The target is the addiction module protein from Pseudidiomarina, and its sequence here may be one domain of the full protein: MNLDAILRDPSAAYEKPDDILNDSNLSYDEKLEVLEQWEYDALELQVATDENMPGAKEVPLDDILAAKKKLKTKKPLK

The starting binder is a nanobody, numbered sequentially from its first residue: QVKLEESGGGSVQAGGSLRLSCAASGHIYSLYIMGWFRQVPGKEREGVARILTRYGTTWYADSVRDRFTISQDNAKNTVYLQMNSLKLEDTAIYYCTLLYTPSEDYYGLERVWGQGTQVTVSS

The two are predicted to dock like this:
């Protein structure tokens, strides 16, 4: 699956944020970009209306933040 | 623990303006959402406006769109709600709320609510 398709909807491409870390087809920067897009999408869903909307594939923001932290411990050196 | 201090409420005639402020104090590592809800006694709390602090993206309830403006001062962990062209139906208790994390190693996001400030619009 190409990066543009993943970025359009990360929650459709992965079951959970940690799965991004194990995708050997993505570079470090690409993994970070996907996690940041997912973070933005999750924050947008937390609008001022009812945050418990049924039927959405919603992942808690803390799972995304934990995956970002794990990824950053693996940042490659040049 | 994070505390919210709300100010700027009060009474105003219809068509008037008020500016609400909400200042956060305490341990904040990352601040994600600042916003305002309101509640008329006997009814459910409803969202008014919020800002995604990292991105600057705003949202407004349809009933206040184009009349209210949310803004932030991240240096002071403060959010403002400029309320113009106030109507009788804007009378409510207004609650500030934040979504934040207290530390880099913390797994959970925390939401905190202000004590509320009364806004009364009269004809």
């Amino acid at each position: 699956m190409n990066l543009d398709a993943i970025l359009r909807d990360p929650s459709a491409a992965y079951e959970k944020p940690d799965d991004i870390l194990n995708d050997s087809n993505l570079s470090y920067d690409e993994k970070l970009e996907v996690l940041e897009q997912w973070e933005y999408d999750a924050l947008e869903l937390q609008v001022a209306t009812d945050e418990n909307m049924p039927g959405a594939k919603e992942v808690p923001l803390d799972d995304i933040l934990a995956a970002k932290k794990k990824l950053k411990t693996k940042k490659p050196l040049k | 623990q994070v505390k919210l201090e709300e100010s700027g409420g009060g009474s105003v005639q219809a068509g008037g303006s008020l500016r609400l402020s909400c200042a956060a104090s305490g341990h904040i590592y990352s601040l994600y959402i600042m916003g305002w809800f309101r509640q008329v006694p006997g009814k459910e709390r409803e969202g008014v406006a919020r800002i995604l602090t990292r991105y600057g993206t705003t949202w407004y309830a349809d009933s206040v769109r184009d009349r209210f403006t949310i803004s932030q001062d991240n240096a002071k962990n403060t959010v403002y709600l400029q309320m113009n062209s106030l109507k009788l139906e804007d009378t409510a208790i207004y609650y500030c709320t934040l979504l934040y994390t207290p530390s880099e190693d913390y797994y959970g996001l925390e939401r905190v609510w202000g004590q509320g400030t009364q806004v009364t619009v009269s004809s």

Every structure and every binding effect described here is computed, not measured.

The first design combines Y32S in CDR1 with E104S and L109V in CDR3. In the parent sequence, Y32 packs against target L43 and L65, L109 packs against target L61 and L65, and E104 only grazes target K69. Placed together, the three swaps are predicted to shift binding to the target unfavorably. The model finds no reliable placement for the variant, so its new contacts can't be read. One plausible factor is the loss of nonpolar bulk at 32 and 109, both of which face leucines. The parent stays.

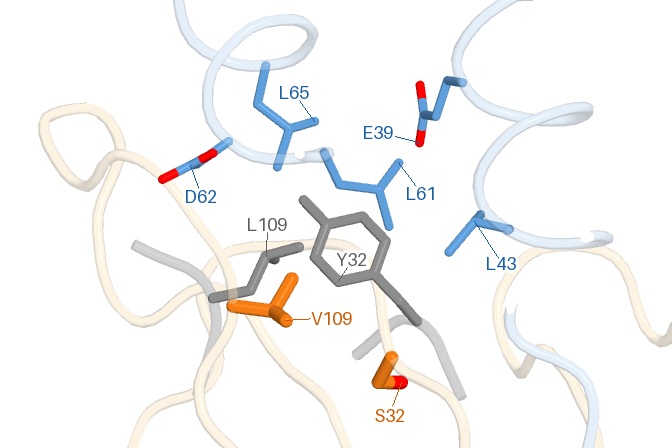
Y32S and L109V laid onto the earlier design's pose, with old side chains gray, new ones orange and target residues E39, L43, L61, D62 and L65 blue. Only one of the repeated predictions is pictured each time, with dashes for its possible hydrogen bonds; the discussion ignores those that don't recur across predictions.

The next design carries L31I in CDR1, W59M in CDR2 and G108K in CDR3. L31 has no lasting target contact, W59 packs on target V47 and A48, and G108 just reaches target D62. The predicted annotation for L31I, W59M and G108K together is affinity-enhancing. M59 keeps V47, while K108 makes no steady contact. The unchanged Y55 gains hydrogen bonds to target E39 and to the backbone of target E36. Methionine probably suits V47 because it is still nonpolar, but the gain can't be assigned to one swap. All three carry forward.

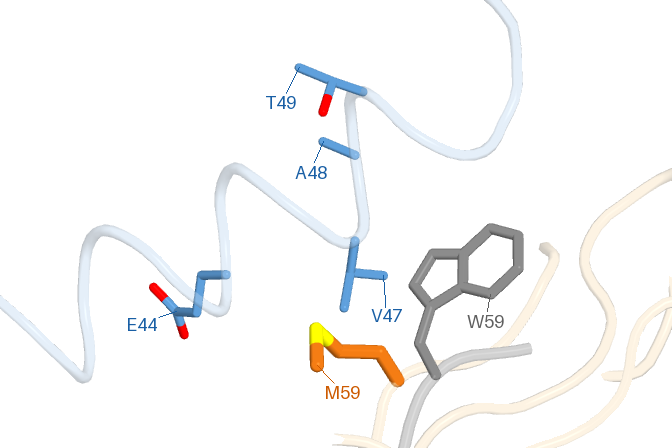
W59M beside target residues E44, V47, A48 and T49.

Y55D in CDR2 and Y107D in CDR3 come next. Y55 packs on target Y40 and L43 and holds those two new hydrogen bonds; Y107 packs on target A66. In the Y55D, Y107D variant, recognition of the target is predicted to be poorer. The binder shifts its pose. D55 keeps only Y40, through packing and a hydrogen bond, while D107 touches A66 and K69. Binder R50 also loses its salt bridge with target E51. An acidic residue at 55 likely fits badly near target E36 and E39. The parent is unchanged.

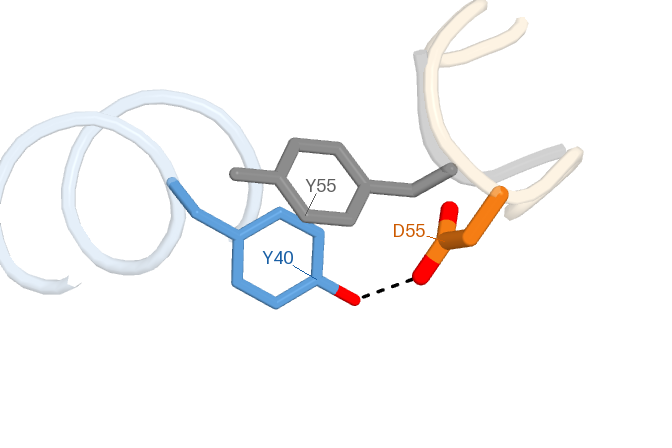
Y55D, with the old binder laid onto the new pose, beside target Y40.

Now Y32L in CDR1 joins Y107V and L109T in CDR3. Y32 packs on target L43 and L65, Y107 on target A66, and L109 on target L61 and L65. Together, Y32L, Y107V and L109T are predicted to shift binding to the target favorably. L32 touches its leucine neighbors only lightly, but V107 now packs on L65, A66 and K69. T109 keeps L61 and hydrogen-bonds to D62 through both side chain and backbone. A small polar residue beside an acidic one is a likely contributor, though the three swaps are not separated. They become part of the parent.

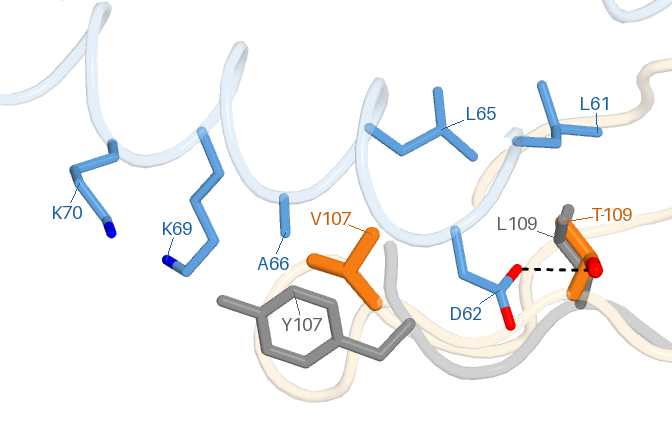
Y107V and L109T beside target residues L61, D62, L65, A66, K69 and K70.

The following design brings I33L in CDR1, Y55H in CDR2 and T101K in CDR3. I33 packs on target L43, Q46 and V47, Y55 on target Y40 and L43, and T101 brushes target L65. The predicted annotation for I33L, Y55H and T101K is strongly affinity-reducing. No dependable pose emerges, so the contacts can't say which swap does the damage. Histidine's smaller, more polar ring may serve the Y40 and L43 surface less well than tyrosine. The parent holds.

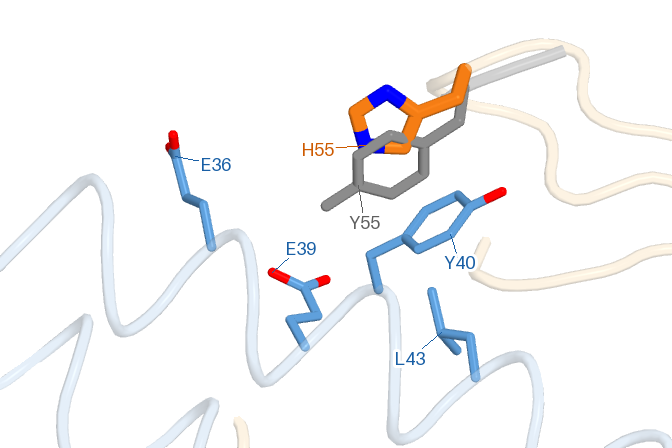
Y55H laid onto the earlier design's pose, beside target residues E36, E39, Y40 and L43.

R50S and Y55N, both in CDR2, are tried together. R50 packs on target V47 and E51 and forms a salt bridge with E51; Y55 packs on target Y40 and L43. In the R50S, Y55N variant, recognition of the target is predicted to be far poorer, and again the model commits to no placement. Serine cannot replace arginine's charge and asparagine lacks an aromatic ring, so either loss could matter. The parent remains.

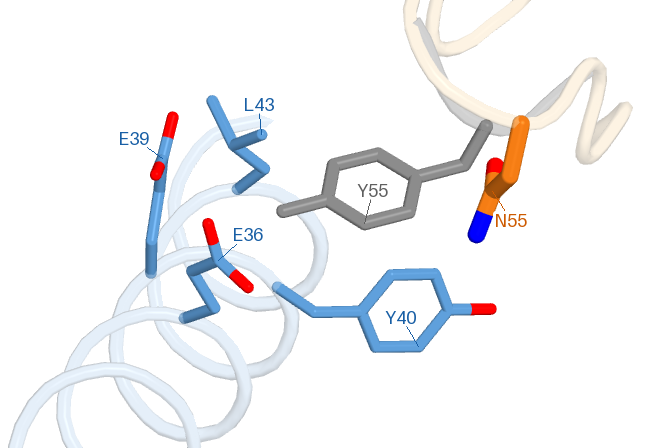
Y55N laid onto the earlier design's pose, beside target residues E36, E39, Y40 and L43.

Another design pairs R54P in CDR2 with T109S and R111L in CDR3. R54 bridges to target E39 but sits near the like-charged K68, R111 bridges to target D50, and T109 contacts L61 and D62. R54P, T109S and R111L, placed in the parent, are predicted to leave binding to the target about where it was. P54 and L111 make no steady contact, and R50 loses its bridge to E51. S109 keeps both hydrogen bonds to D62 but not the packing on L61. Elsewhere, L52 gains target E44 and Y55 regains the backbone of E36, which may offset some losses. The swaps are not adopted.

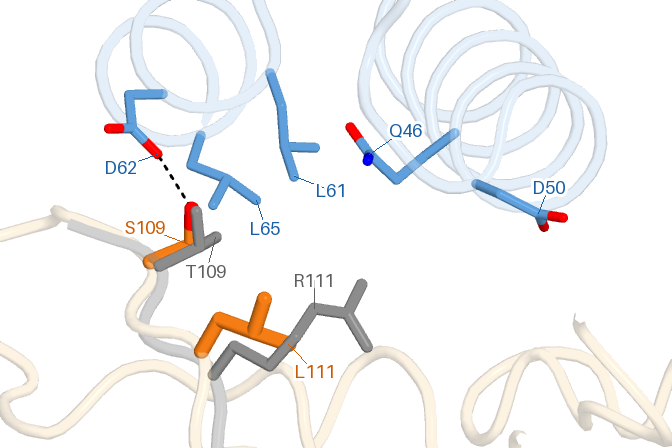
T109S and R111L beside target residues Q46, D50, L61, D62 and L65.

L32P in CDR1 and Y55L in CDR2 follow. L32 lies lightly against target E39, L43, L61 and L65, while Y55 packs on target Y40 and L43. The predicted annotation for L32P with Y55L is strongly affinity-reducing. The pose moves, P32 packs on L43, L55 keeps only Y40, and R54 loses its salt bridge with target E39. Leucine is nonpolar but not aromatic, which suggests that greasiness alone is not enough at 55. The parent stands.

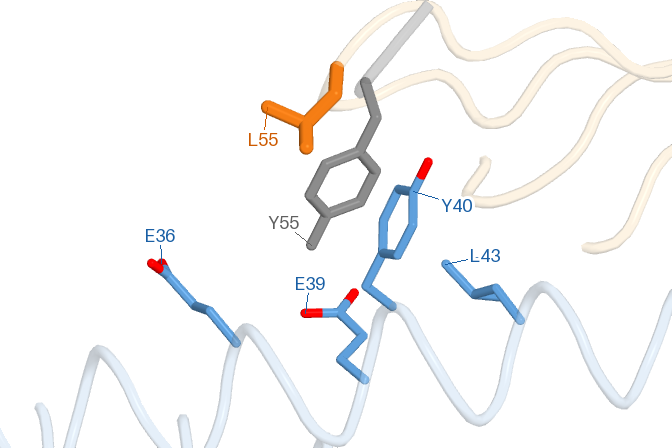
Y55L beside target residues E36, E39, Y40 and L43.

L52I and Y55W are both in CDR2, where each old residue packs on target Y40 and L43. In the L52I, Y55W variant, recognition of the target is predicted to be better. W55 covers E39 as well as Y40 and L43, I52 packs on L43 and E44, and R54 adds a salt bridge with target E36. The larger aromatic surface of tryptophan is a reasonable explanation, although I52 arrives with it. Both swaps carry forward.

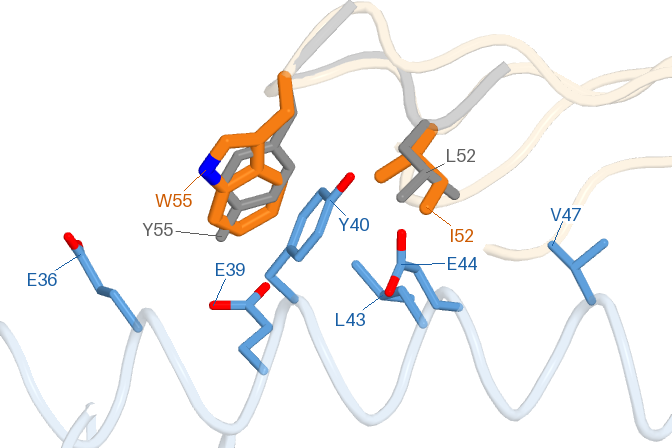
Y55W and L52I beside target residues E36, E39, Y40, L43, E44 and V47.

The next design places L32W in CDR1 and K108N in CDR3. L32 packs on target L43, and K108 lightly touches target D62. L32W and K108N together are predicted to shift binding to the target unfavorably. Yet W32 packs on more of the target, reaching E39, L43, L61 and L65, and N108 still grazes D62. The contacts don't explain the result; losing the positive charge beside D62 is one possibility. The parent is kept.

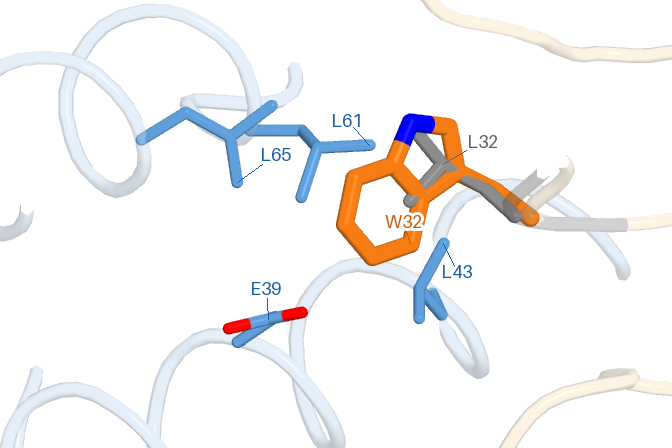
L32W beside target residues E39, L43, L61 and L65.

R54L in CDR2 is combined with L99T in CDR3. R54 bridges to target E36 and E39 near K68, while L99 makes light contact with target L43, Q46 and L61. The predicted annotation for R54L and L99T is affinity-reducing. L54 has no steady contact, and T99 retains only a touch on Q46. An uncharged side chain gives up both salt bridges, but the earlier R54P design held its level, so the loss at 99 may matter too. Neither swap is kept.

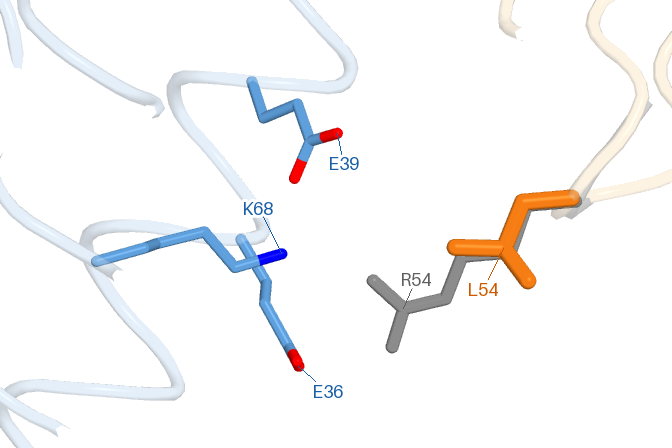
R54L beside target residues E36, E39 and K68.

I52P in CDR2 appears with L99Y and T109Q in CDR3. I52 packs on target L43 and E44, L99 lightly meets L43, Q46 and L61, and T109 packs on L61 while hydrogen-bonding to D62. In the I52P, L99Y, T109Q variant, recognition of the target is predicted to be far poorer. With no trustworthy pose, the cause stays open; glutamine's extra size at 109 is one candidate. The parent is untouched.

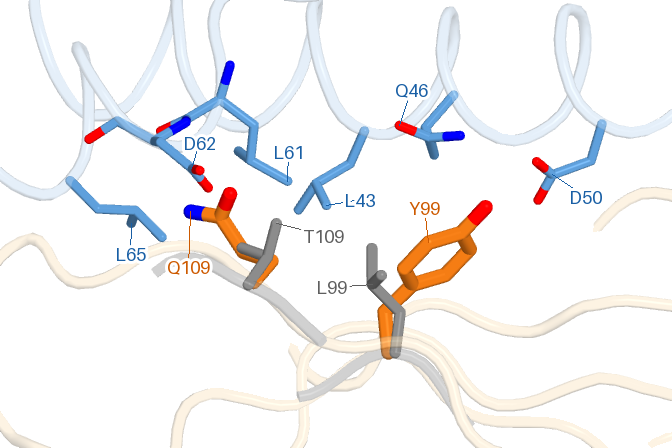
T109Q and L99Y laid onto the earlier design's pose, beside target residues L43, Q46, D50, L61, D62 and L65.

V107Y, K108G and T109L rework adjacent CDR3 positions. V107 packs on target L65, A66 and K69, K108 grazes D62, and T109 contacts L61 and D62. The three swaps are predicted to shift binding to the target strongly and unfavorably. Y107 loses steady contact, G108 still brushes D62, and L109 packs on L61 without either hydrogen bond. Leucine's nonpolar side chain can't hydrogen-bond to D62, a likely part of the cost. The parent stays in place.

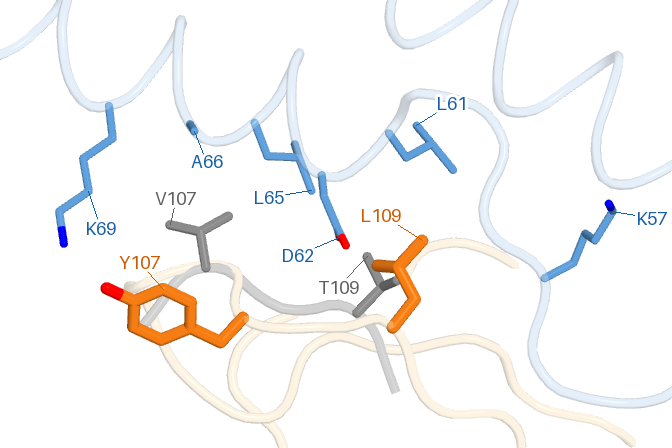
T109L and V107Y beside target residues K57, L61, D62, L65, A66 and K69.

I52T and T57D in CDR2 are joined by K108D in CDR3. I52 packs on target L43 and E44, T57 packs on and hydrogen-bonds to target Y40, and K108 lies near D62. The predicted annotation for I52T, T57D and K108D is strongly affinity-reducing, with no settled pose. Aspartate at 108 would put like charge near D62, a plausible penalty, but the swaps are not separated. The parent persists.

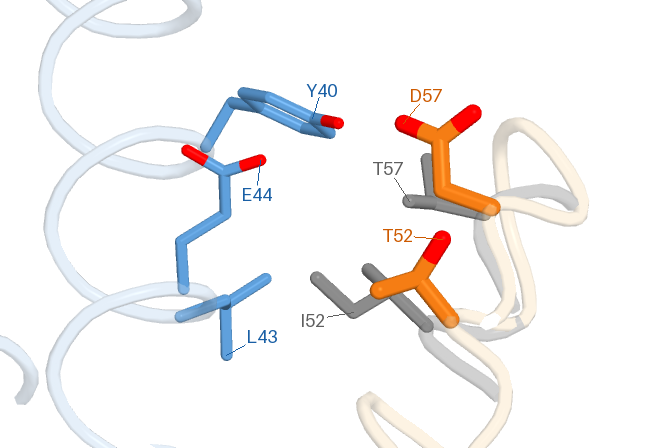
I52T and T57D laid onto the earlier design's pose, beside target residues Y40, L43 and E44.

I52V in CDR2 comes with L99A and D105R in CDR3. I52 packs on target L43 and E44, L99 touches L43, Q46 and L61, and D105 grazes target K69. In the I52V, L99A, D105R variant, recognition of the target is predicted to be far poorer. No convincing pose is available. Arginine at 105 replaces an opposite charge near K69 with a like one, which may contribute. The parent is retained.

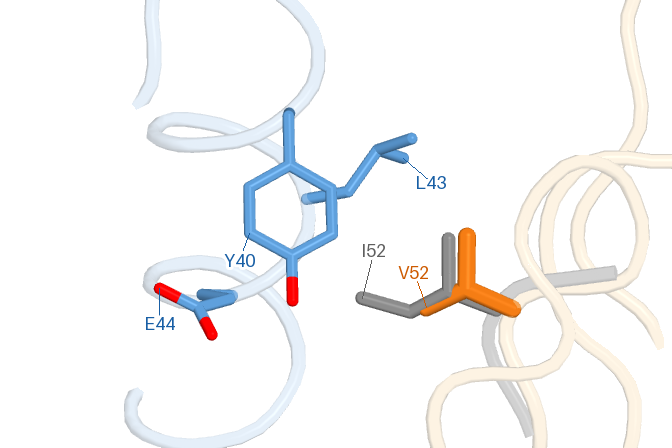
I52V laid onto the earlier design's pose, beside target residues Y40, L43 and E44.

I52L in CDR2 and K108H in CDR3 start from the same contacts: I52 on target L43 and E44, K108 lightly on D62. I52L with K108H is predicted to shift binding to the target unfavorably. L52 packs on Y40 and L43, giving up E44, while H108 gains a hydrogen bond to D62. That gain evidently doesn't compensate, and the contacts alone don't show why. The parent continues.

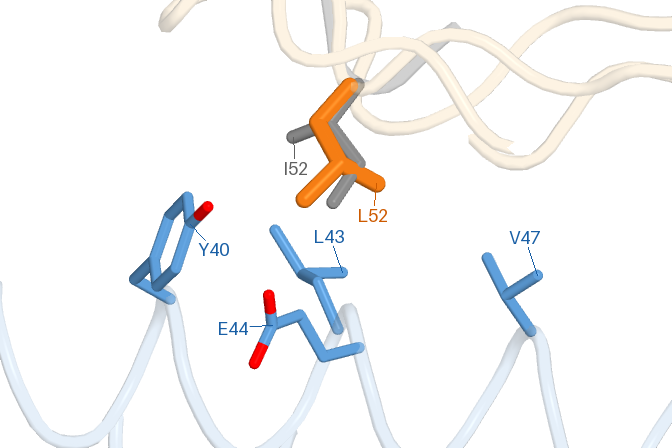
I52L beside target residues Y40, L43, E44 and V47.

I52V and W55K in CDR2 are tested with K108R in CDR3. I52 packs on target L43 and E44, W55 on E39, Y40 and L43, and K108 touches D62. The predicted annotation for I52V, W55K and K108R is strongly affinity-reducing. V52 keeps only L43 and K55 only Y40, while R54 loses its bridge to E36. R108 packs on D62, but this doesn't rescue the design. Losing tryptophan's broad aromatic surface is a likely factor. The parent is not replaced.

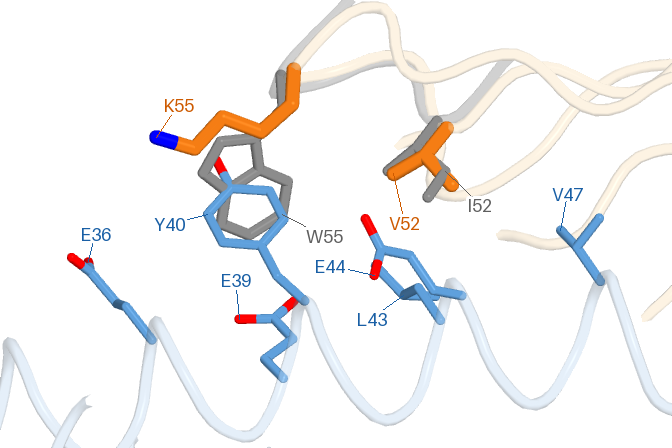
W55K and I52V beside target residues E36, E39, Y40, L43, E44 and V47.

The best design overall is therefore the one carrying L31I, Y32L, L52I, Y55W, W59M, Y107V, G108K and L109T, predicted to bind far better than the starting nanobody: QVKLEESGGGSVQAGGSLRLSCAASGHIYSILIMGWFRQVPGKEREGVARIITRWGTTMYADSVRDRFTISQDNAKNTVYLQMNSLKLEDTAIYYCTLLYTPSEDYVKTERVWGQGTQVTVSS

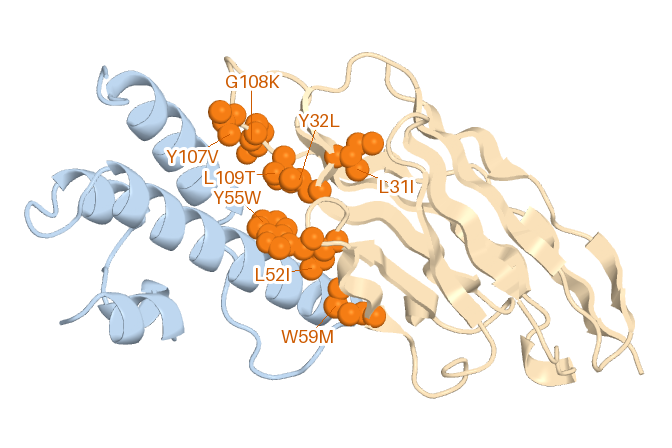
The whole final complex, target pale blue and binder pale orange, with side chains that differ from the start as orange spheres.

The predictions favor a binder that covers the target's nonpolar helix surface and answers its acidic residues at the edges. Position 55 carries the clearest pattern: tryptophan does best over E39, Y40 and L43, tyrosine is workable, and aspartate, histidine, asparagine, leucine and lysine all appear in weaker designs. Position 52 favors isoleucine on L43 and E44; its replacements all fare worse, always alongside other swaps. I33 and M59 supply further nonpolar contact around V47.

In CDR3, valine at 107 suits L65, A66 and K69, and a small hydroxyl residue at 109 suits L61 and D62: threonine is best supported, serine is tolerated, and glutamine or leucine is best avoided. Lysine at 108 is favored, with its own share unproven. R50, facing E51, is worth keeping, while R54 and R111 look more negotiable, since one design loses both their salt bridges and holds its level. Avoid acidic side chains near E36, E39 and D62, and don't count contacts alone: tryptophan at 32 gains several in a design that is still predicted to be poorer.